Target, the HTH-type transcriptional regulator Xre from Eubacteriales: MFYDVYCALCEKNGLTPSGAASKIGFNRASVTVWKNTGKAPKQELLLKIADFFGVTTDYLLTGDENKKAPTQEGERKVSDDDIKFALWGTREIDDDVLDRVKQFAKFAQENEKNK

Starting design, an antibody Fv: VH: QVQLVQSGAEVKKPGSSVKVSCKASGYTITDYAMHWVRQAPGQGLEWIGYIFLSEDDIEYNQKFKDKATITADESTNTAYMELSSLRSEDTAVYYCARWDIGLDYWGQGTLVTVSS VL: DIQMTQSPSTLSASVGDRVTITCSASSSIKNYHWYQQKPGKAPKLLIYTTSSLESGVPARFSGSGSGTEFTLTISSLQPDDFATYYCHQDLSSPWTFGQGTKVEVK

A model of the two together, with the target as the first chain:
């Protein structure tokens, strides 16, 4: 069922299903519709979700691990949200907290240069 | 086949209330959000709010939160919207519409006319 | 609140014309929809998610845009296309429609 694959991908990426909806750019009520009906998204949205998670649409529809990686997959760029996930295990971190961590990292690097 | 059938036109006096029904067929109303949209004569579309029963979720446009009350009955597969304290500016066609990536199915509309 | 402003408000055109309707959002939105409404009828979903045609919608309709500027294009206007068109966003509450663009016979 698409809903289960979507939720598993959200969890793996430190996102709530609604949080992923916000980042991809669709109304979160769609997630509940998929849960209730067992239906997959319309094709345009399915493509957006596949692109966001870096997986094929066939993987999203079937859950078949053999279909997970796209044949000609482009690499995802590391975003601030990816950094939040790496550091805290969740993407639900205030931007000012991340900015302070970035400032501390910069300070630490400058002290290294003074050696 | 998905179909939304609304109750018939209403003529109301100022200060009264009206309850518009929207009966769904071809799907179960708990599976999708049901929205209400109004259109005053010669005007555009204006979103009132929605009910999403499986989420226990009702949301109103702030403009209508003291005007409209949205409910639904799972056993009859019917959504309702009640408008209270009617005024002449509440004269409009009121639509129910199902949401599935946009408002994909609409009722035929219910004309509510408020006049002295 | 995100305001959706359509241009033009009224458009006079002849059968066969290429018609372009614009929708400007007051702040950036990722996706939106287009609806067609004929007199005395409920609106009909035409385009969802910026550029995807709803089932049964003719290929002469197309949508495009990003950020705050979106367009609906009819490549060759047909008699069935004289109607009012609305853009709609459902990503930020309250959900808002454009004021409408009436396409009428020249």
């Amino acid at each position: 069922m698409f809903y289960d694959v979507y939720c598993a991908l959200c969890e793996k990426n430190g996102l709530t299903p609604s949080g992923a909806a916000s980042k991809i750019g669709f109304n979160r009520a769609s997630v509940t519709v998929w849960k209730n009906t067992g239906k997959a998204p319309k094709q345009e949205l399915l493509l957006k979700i596949a692109d966001f998670f870096g997986v094929t649409t066939d993987y999203l529809l079937t859950g078949d691990e053999n279909k997970k990686a796209p044949t000609q997959e482009g690499e995802r760029k590391v975003s601030d949200d990816d950094i939040k996930f790496a550091l805290w295990g969740t993407r639900e971190i205030d931007d000012d907290v991340l900015d302070r961590v970035k400032q501390f990292a910069k300070f630490a690097q400058e002290n290294e240069k003074n050696k | 086949q998905v179909q939304l059938v609304q109750s018939g036109a209403e003529v109301k006096k100022p200060g009264s209330s009206v309850k518009v029904s929207c009966k769904a067929s071809g799907y179960t109303i708990t599976d999708y959000a049901m929205h209400w949209v109004r259109q005053a004569p010669g005007q555009g579309l204006e979103w009132i709010g929605y009910i999403f029963l499986s989420e226990d979720d009702i949301e109103y446009n702030q403009k209508f939160k003291d005007k409209a009350t949205i409910t639904a009955d799972e056993s009859t597969n019917t959504a309702y919207m009640e408008l209270s304290s009617l005024r002449s500016e509440d004269t409009a066609v009121y639509y129910c519409a199902r949401w599935d990536i946009g408002l994909d199915y609409w009722g035929q509309g219910t004309l509510v006319t408020v006049s002295s | 609140d995100i305001q959706m402003t359509q241009s033009p408000s009224t458009l006079s055109a002849s059968v066969g014309d290429r018609v372009t309707i614009t929708c400007s959002a007051s702040s950036s939105i990722k996706n939106y929809h287009w609806y067609q409404q004929k007199p005395g009828k409920a609106p009909k979903l035409l385009i969802y998610t910026t550029s995807s045609l709803e089932s049964g919608v003719p290929a002469r309709f197309s949508g495009s845009g990003s950020g705050t500027e979106f367009t609906l294009t009819i490549s060759s206007l047909q008699p069935d296309d004289f109607a009012t068109y609305y853009c709609h966003q459902d990503l930020s509450s309250p959900w808002t429609f454009g004021q409408g663009t009436k396409v009428e016979v020249k």

All structures and outcomes described here were computed, and none was measured. Binder residues are marked HC (heavy chain) or LC (light chain) and numbered sequentially along each chain; unmarked residues belong to the target.

In the starting model, the heavy-chain loops lay along the target helix carrying A29, S30, T32, V33, N36 and T37. The light chain covered the G25–N27 loop and reached K42, E44 and K48. CDR-H3 spanned these areas, touching N27, A29 and S30 as well as K42 and L45. Each variant was made from the best design so far, called the working design, and compared with it.

The first variant was LC K30R + LC D90S. LC K30, in CDR-L1, had hydrogen-bonded to the K23 backbone and rested on G25, while LC D90, in CDR-L3, had bonded to N27 through its own backbone. In the modelled complex, the variant bound far less favorably than the starting design and was dropped. It gave no reliable pose, so contacts could not explain the loss.

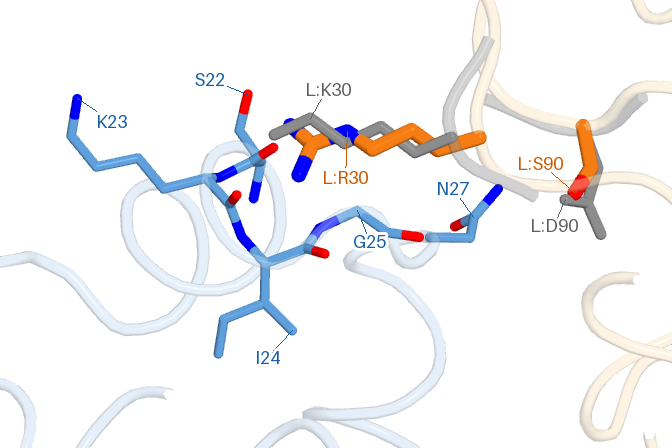
LC K30R + LC D90S overlaid on the earlier pose near K23, G25 and N27, with old side chains gray, new ones orange and target residues blue. Only one of the repeated predictions is pictured each time, with dashes for its possible hydrogen bonds; the description keeps to bonds found in a majority of the models.

HC F52W + LC Y48R changed a CDR-H2 ring that lay against A29, T32 and V33 and a framework ring that lay against K42. The prediction was a setback, and neither edit was kept. The binder's placement was uncertain. Tryptophan may have crowded the helix, or arginine may have repelled K42.

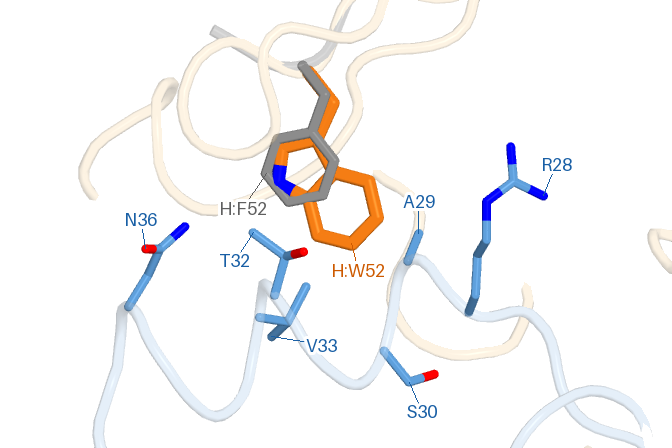
HC F52W overlaid on the earlier pose beside A29, T32 and V33.

HC D31I + HC Y32H altered CDR-H1. HC D31 had touched N36 and T37, bonding to N36 through its backbone, and HC Y32 had covered V33 and T37 and hydrogen-bonded to K39. Relative to the working design, the pair greatly weakened the predicted association and was discarded. No dependable structure emerged, though the smaller, more polar histidine might have covered V33 less well.

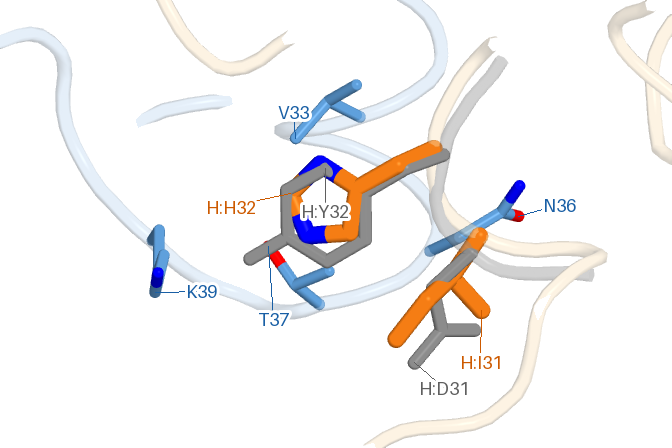
HC D31I + HC Y32H with V33, N36, T37 and K39.

HC Y32Q + LC D90S replaced the same tyrosine and the aspartate whose backbone met N27. These edits appeared to leave computed affinity much lower, so the starting design stood. The pose was again unresolved. Both positions had now featured in two large losses, but neither had been changed alone.

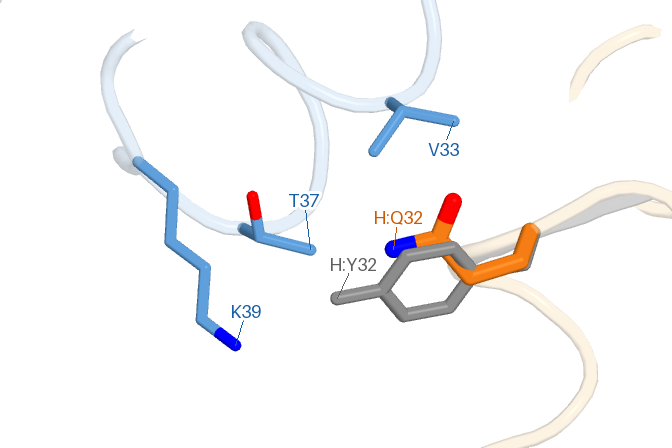
HC Y32Q overlaid on the earlier pose near V33, T37 and K39.

HC W99L + LC W95L exchanged two tryptophans, one in CDR-H3 against N27, A29 and S30 and one in CDR-L3 against N27. Under this variant, interaction was predicted to be favored, and it became the working design. HC L99 touched only N27, and LC L95 made no lasting contact. The HC D100 backbone gained a hydrogen bond to S30, while HC Y32 lost its bond to K39 and LC L91 its contact with N27. Reduced bulk may have let CDR-H3 settle against the helix, although the two edits were not separated.

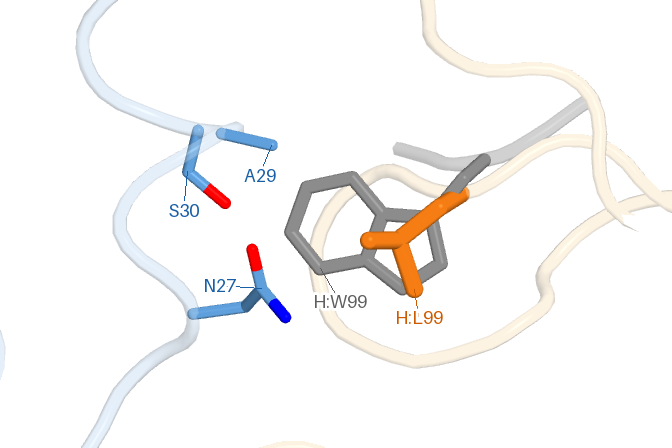
HC W99L beside N27, A29 and S30.

HC D100W + LC L91F put aromatic rings in place of the aspartate whose backbone bonded to S30 and the CDR-L3 leucine resting on G25 and F26. After these edits, the binder was expected to bind much more loosely, and both were dropped. No trustworthy pose was found; crowding at either position was a possible cause.

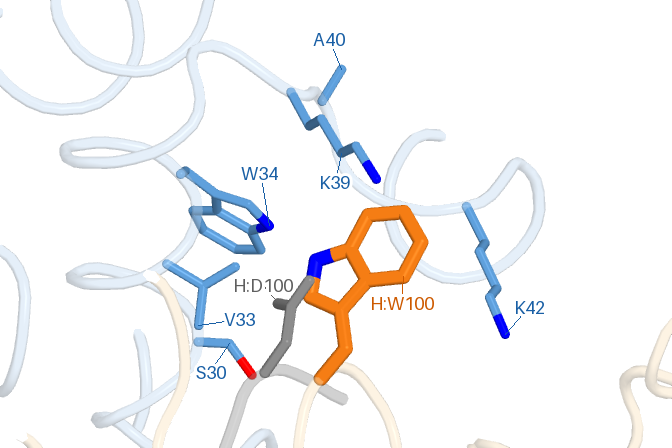
HC D100W with S30, V33, W34, K39 and K42.

LC L91Y changed only the leucine over G25 and F26. In the model, it bound far less favorably than the working design and was not retained. Its contacts could not be established, but a large, rigid ring plausibly fitted this loop poorly. Phenylalanine might have caused similar trouble in the preceding variant.

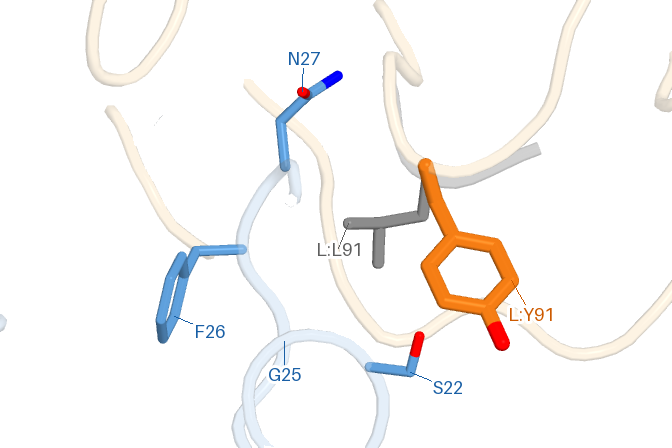
LC L91Y near S22, G25, F26 and N27.

HC D31N + HC D57H replaced two aspartates, one against N36 and T37 and one in CDR-H2 that only grazed R28. The computed result was a large setback, leaving the working design unchanged. With no settled pose, the cause remained unclear, although lost attraction between HC D57 and R28 was one possibility.

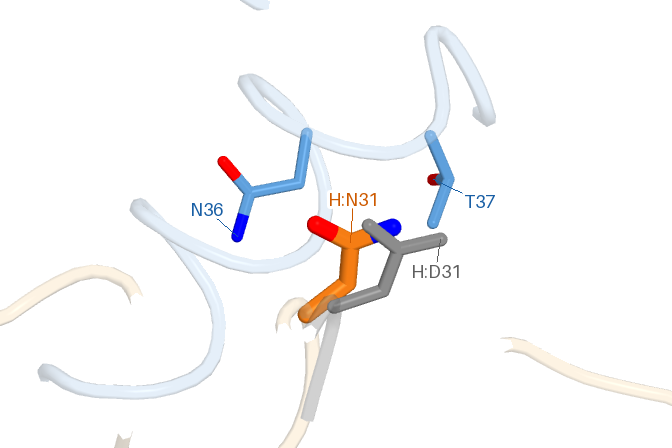
HC D31N overlaid on the earlier pose beside N36 and T37.

LC L91G removed the side chain that covered G25 and F26. Relative to the working design, it sharply weakened the modelled association and was rejected. The binder could not be placed reliably. Since both tyrosine and glycine had fared badly, the position seemed to need a medium-sized nonpolar group that reached the loop without crowding it.

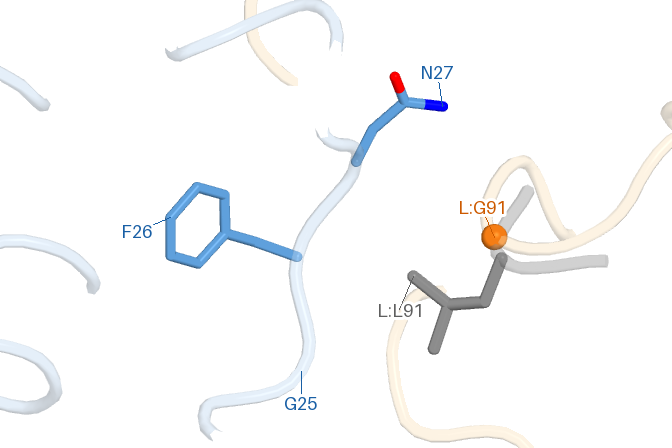
LC L91G with G25, F26 and N27.

HC I101E + LC I29V changed a CDR-H3 isoleucine that by then touched only L45 and a CDR-L1 isoleucine with no persistent target contact. Predicted affinity appeared much higher, and both edits were carried forward. HC E101 lay along K42 and L45 and hydrogen-bonded to the K42 backbone, whereas LC V29 still made no regular contact. HC D100 traded its bond to S30 for a salt bridge with K39, and LC S52 eased away from E44. Glutamate probably suited this lysine-rich patch by combining a carbon stem for packing with a negatively charged hydrogen-bond acceptor. An indirect contribution from the valine could not be excluded.

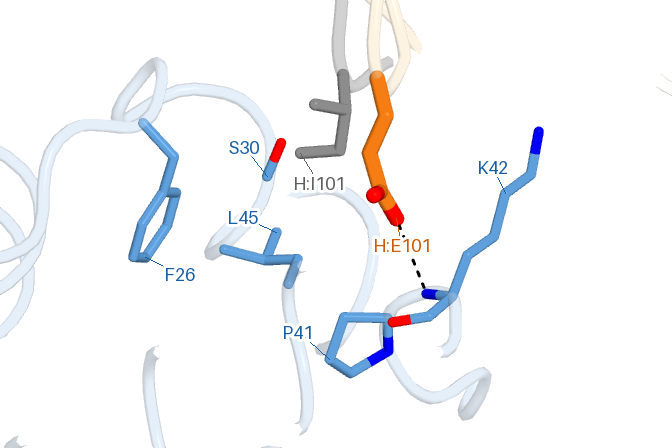
HC I101E among S30, P41, K42 and L45.

LC S52G trimmed a CDR-L2 serine that now just brushed E44. With this edit, the modelled interaction was favored, and the variant became the working design. The glycine also scarcely reached E44, but LC Y48 gained hydrogen bonds to the Q43 and E44 backbone, and LC N31 came against K48. LC K30 lost its bond to K23. The benefit was probably indirect, with a smaller, more flexible residue letting nearby parts of the light chain sit better.

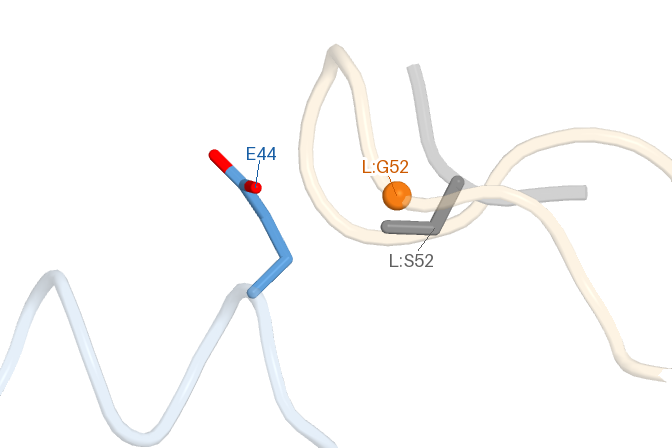
LC S52G beside E44.

HC D100L + HC E101S replaced the aspartate paired with K39 and the glutamate that touched P41, K42 and L45 and bonded to the K42 backbone. After these edits, binding was predicted to be much looser, and they were not kept. Neither new residue held a contact, and the binder shifted on the target. HC R98 no longer sat near the like-charged K39, but that relief apparently did not offset the loss of the acidic pair.

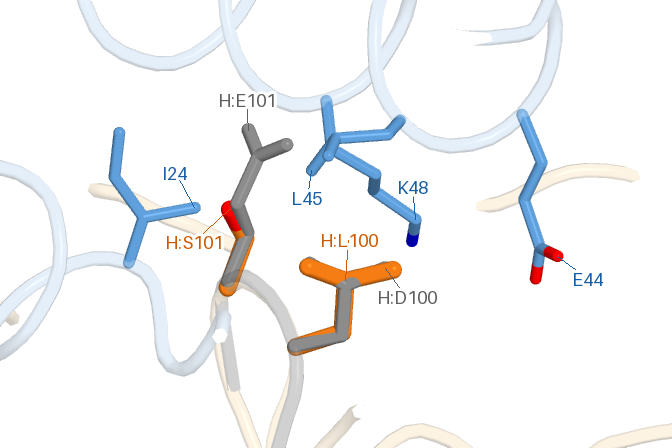
HC D100L + HC E101S, with the earlier binder overlaid on the variant's pose and I24, E44, L45 and K48 drawn.

HC D100I + LC K30R changed the salt-bridge partner of K39 and the lysine resting on K23 and G25. In the computed complex, the variant bound less favorably than the working design and was set aside. HC I100 touched V33 and bonded to S30 through its backbone. LC R30 hydrogen-bonded to the S22 and K23 backbone and, through its own backbone, to K48. Other gains included a salt bridge from HC D57 to R28. Losing the charge pair with K39 may have outweighed all these additions, though a cost from the arginine remained possible.

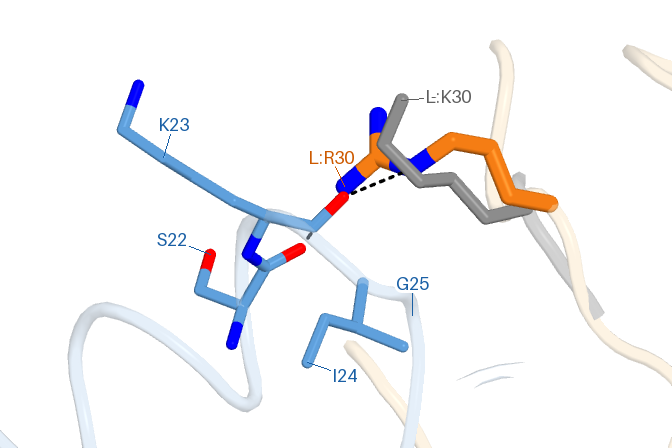
LC K30R near S22, K23, I24 and G25.

HC D31L replaced the aspartate against N36 and T37. The prediction was a roughly neutral change, and the working design kept aspartate. Leucine made the same contacts, including the hydrogen bond to N36, presumably because that bond came from the binder's backbone. This hinted that HC Y32H and HC D57H drove the earlier losses involving HC D31, although those variants had different side chains there and different backgrounds.

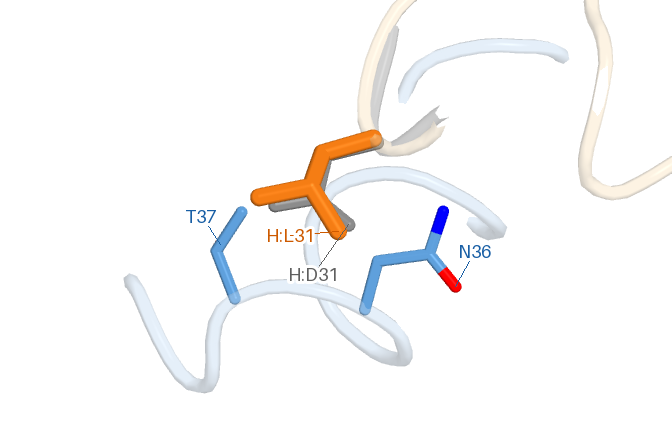
HC D31L beside N36 and T37.

HC Y32N + HC E101G shortened the tyrosine over V33 and T37 and removed the glutamate side chain along P41, K42 and L45. Relative to the working design, the pair weakened the predicted association and was dropped. HC N32 touched only V33, HC G101 hardly reached S30 and K42, and the salt bridge between HC D100 and K39 disappeared. New contacts from HC T30 to N36 and from LC T49 to L45 seemingly did not compensate.

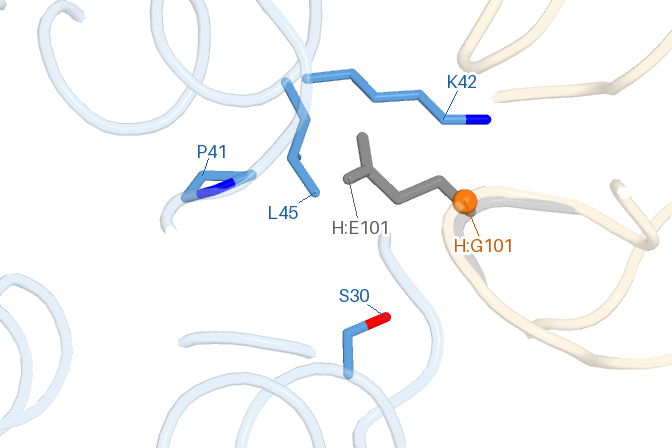
HC E101G with S30, P41, K42 and L45.

The best design overall carried HC W99L + HC I101E + LC I29V + LC S52G + LC W95L. It had a confidently modelled interface and was predicted to bind far better than the starting design.

Final sequence: VH: QVQLVQSGAEVKKPGSSVKVSCKASGYTITDYAMHWVRQAPGQGLEWIGYIFLSEDDIEYNQKFKDKATITADESTNTAYMELSSLRSEDTAVYYCARLDEGLDYWGQGTLVTVSS VL: DIQMTQSPSTLSASVGDRVTITCSASSSVKNYHWYQQKPGKAPKLLIYTTSGLESGVPARFSGSGSGTEFTLTISSLQPDDFATYYCHQDLSSPLTFGQGTKVEVK

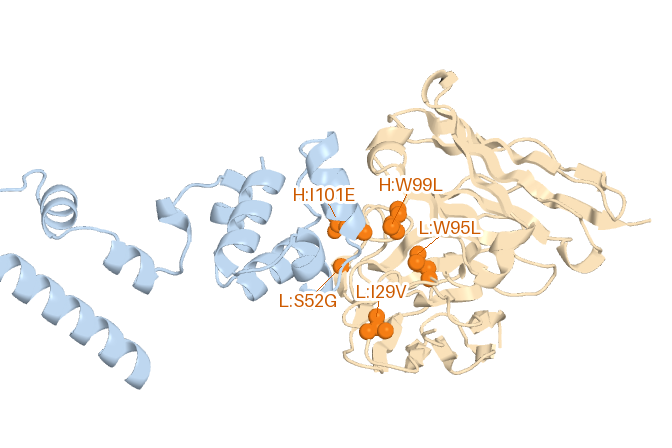
The final complex, with the target pale blue, the binder pale orange and side chains that differ from the start as orange spheres.

Taken together, the predictions favored an acidic CDR-H3 facing the target's lysines, with HC D100 paired to K39 and HC E101 lying along P41, K42 and L45 while bonding to the K42 backbone. They preferred leucine at LC 91 over G25 and F26, glycine at LC 52 near E44, and leucines over tryptophans at HC 99 and LC 95, tested as a pair. The best design also kept the aromatic HC Y32 and HC F52 on the A29–T37 helix face and LC Y48 at K42–E44, though these were only varied alongside other edits. HC 31 accepted either aspartate or leucine. The predictions argued against tyrosine or glycine at LC 91 and against variants that removed either of those CDR-H3 acids, even when new contacts formed elsewhere. Less conclusively, they disfavored LC K30R and LC D90S, which appeared only in losing pairs.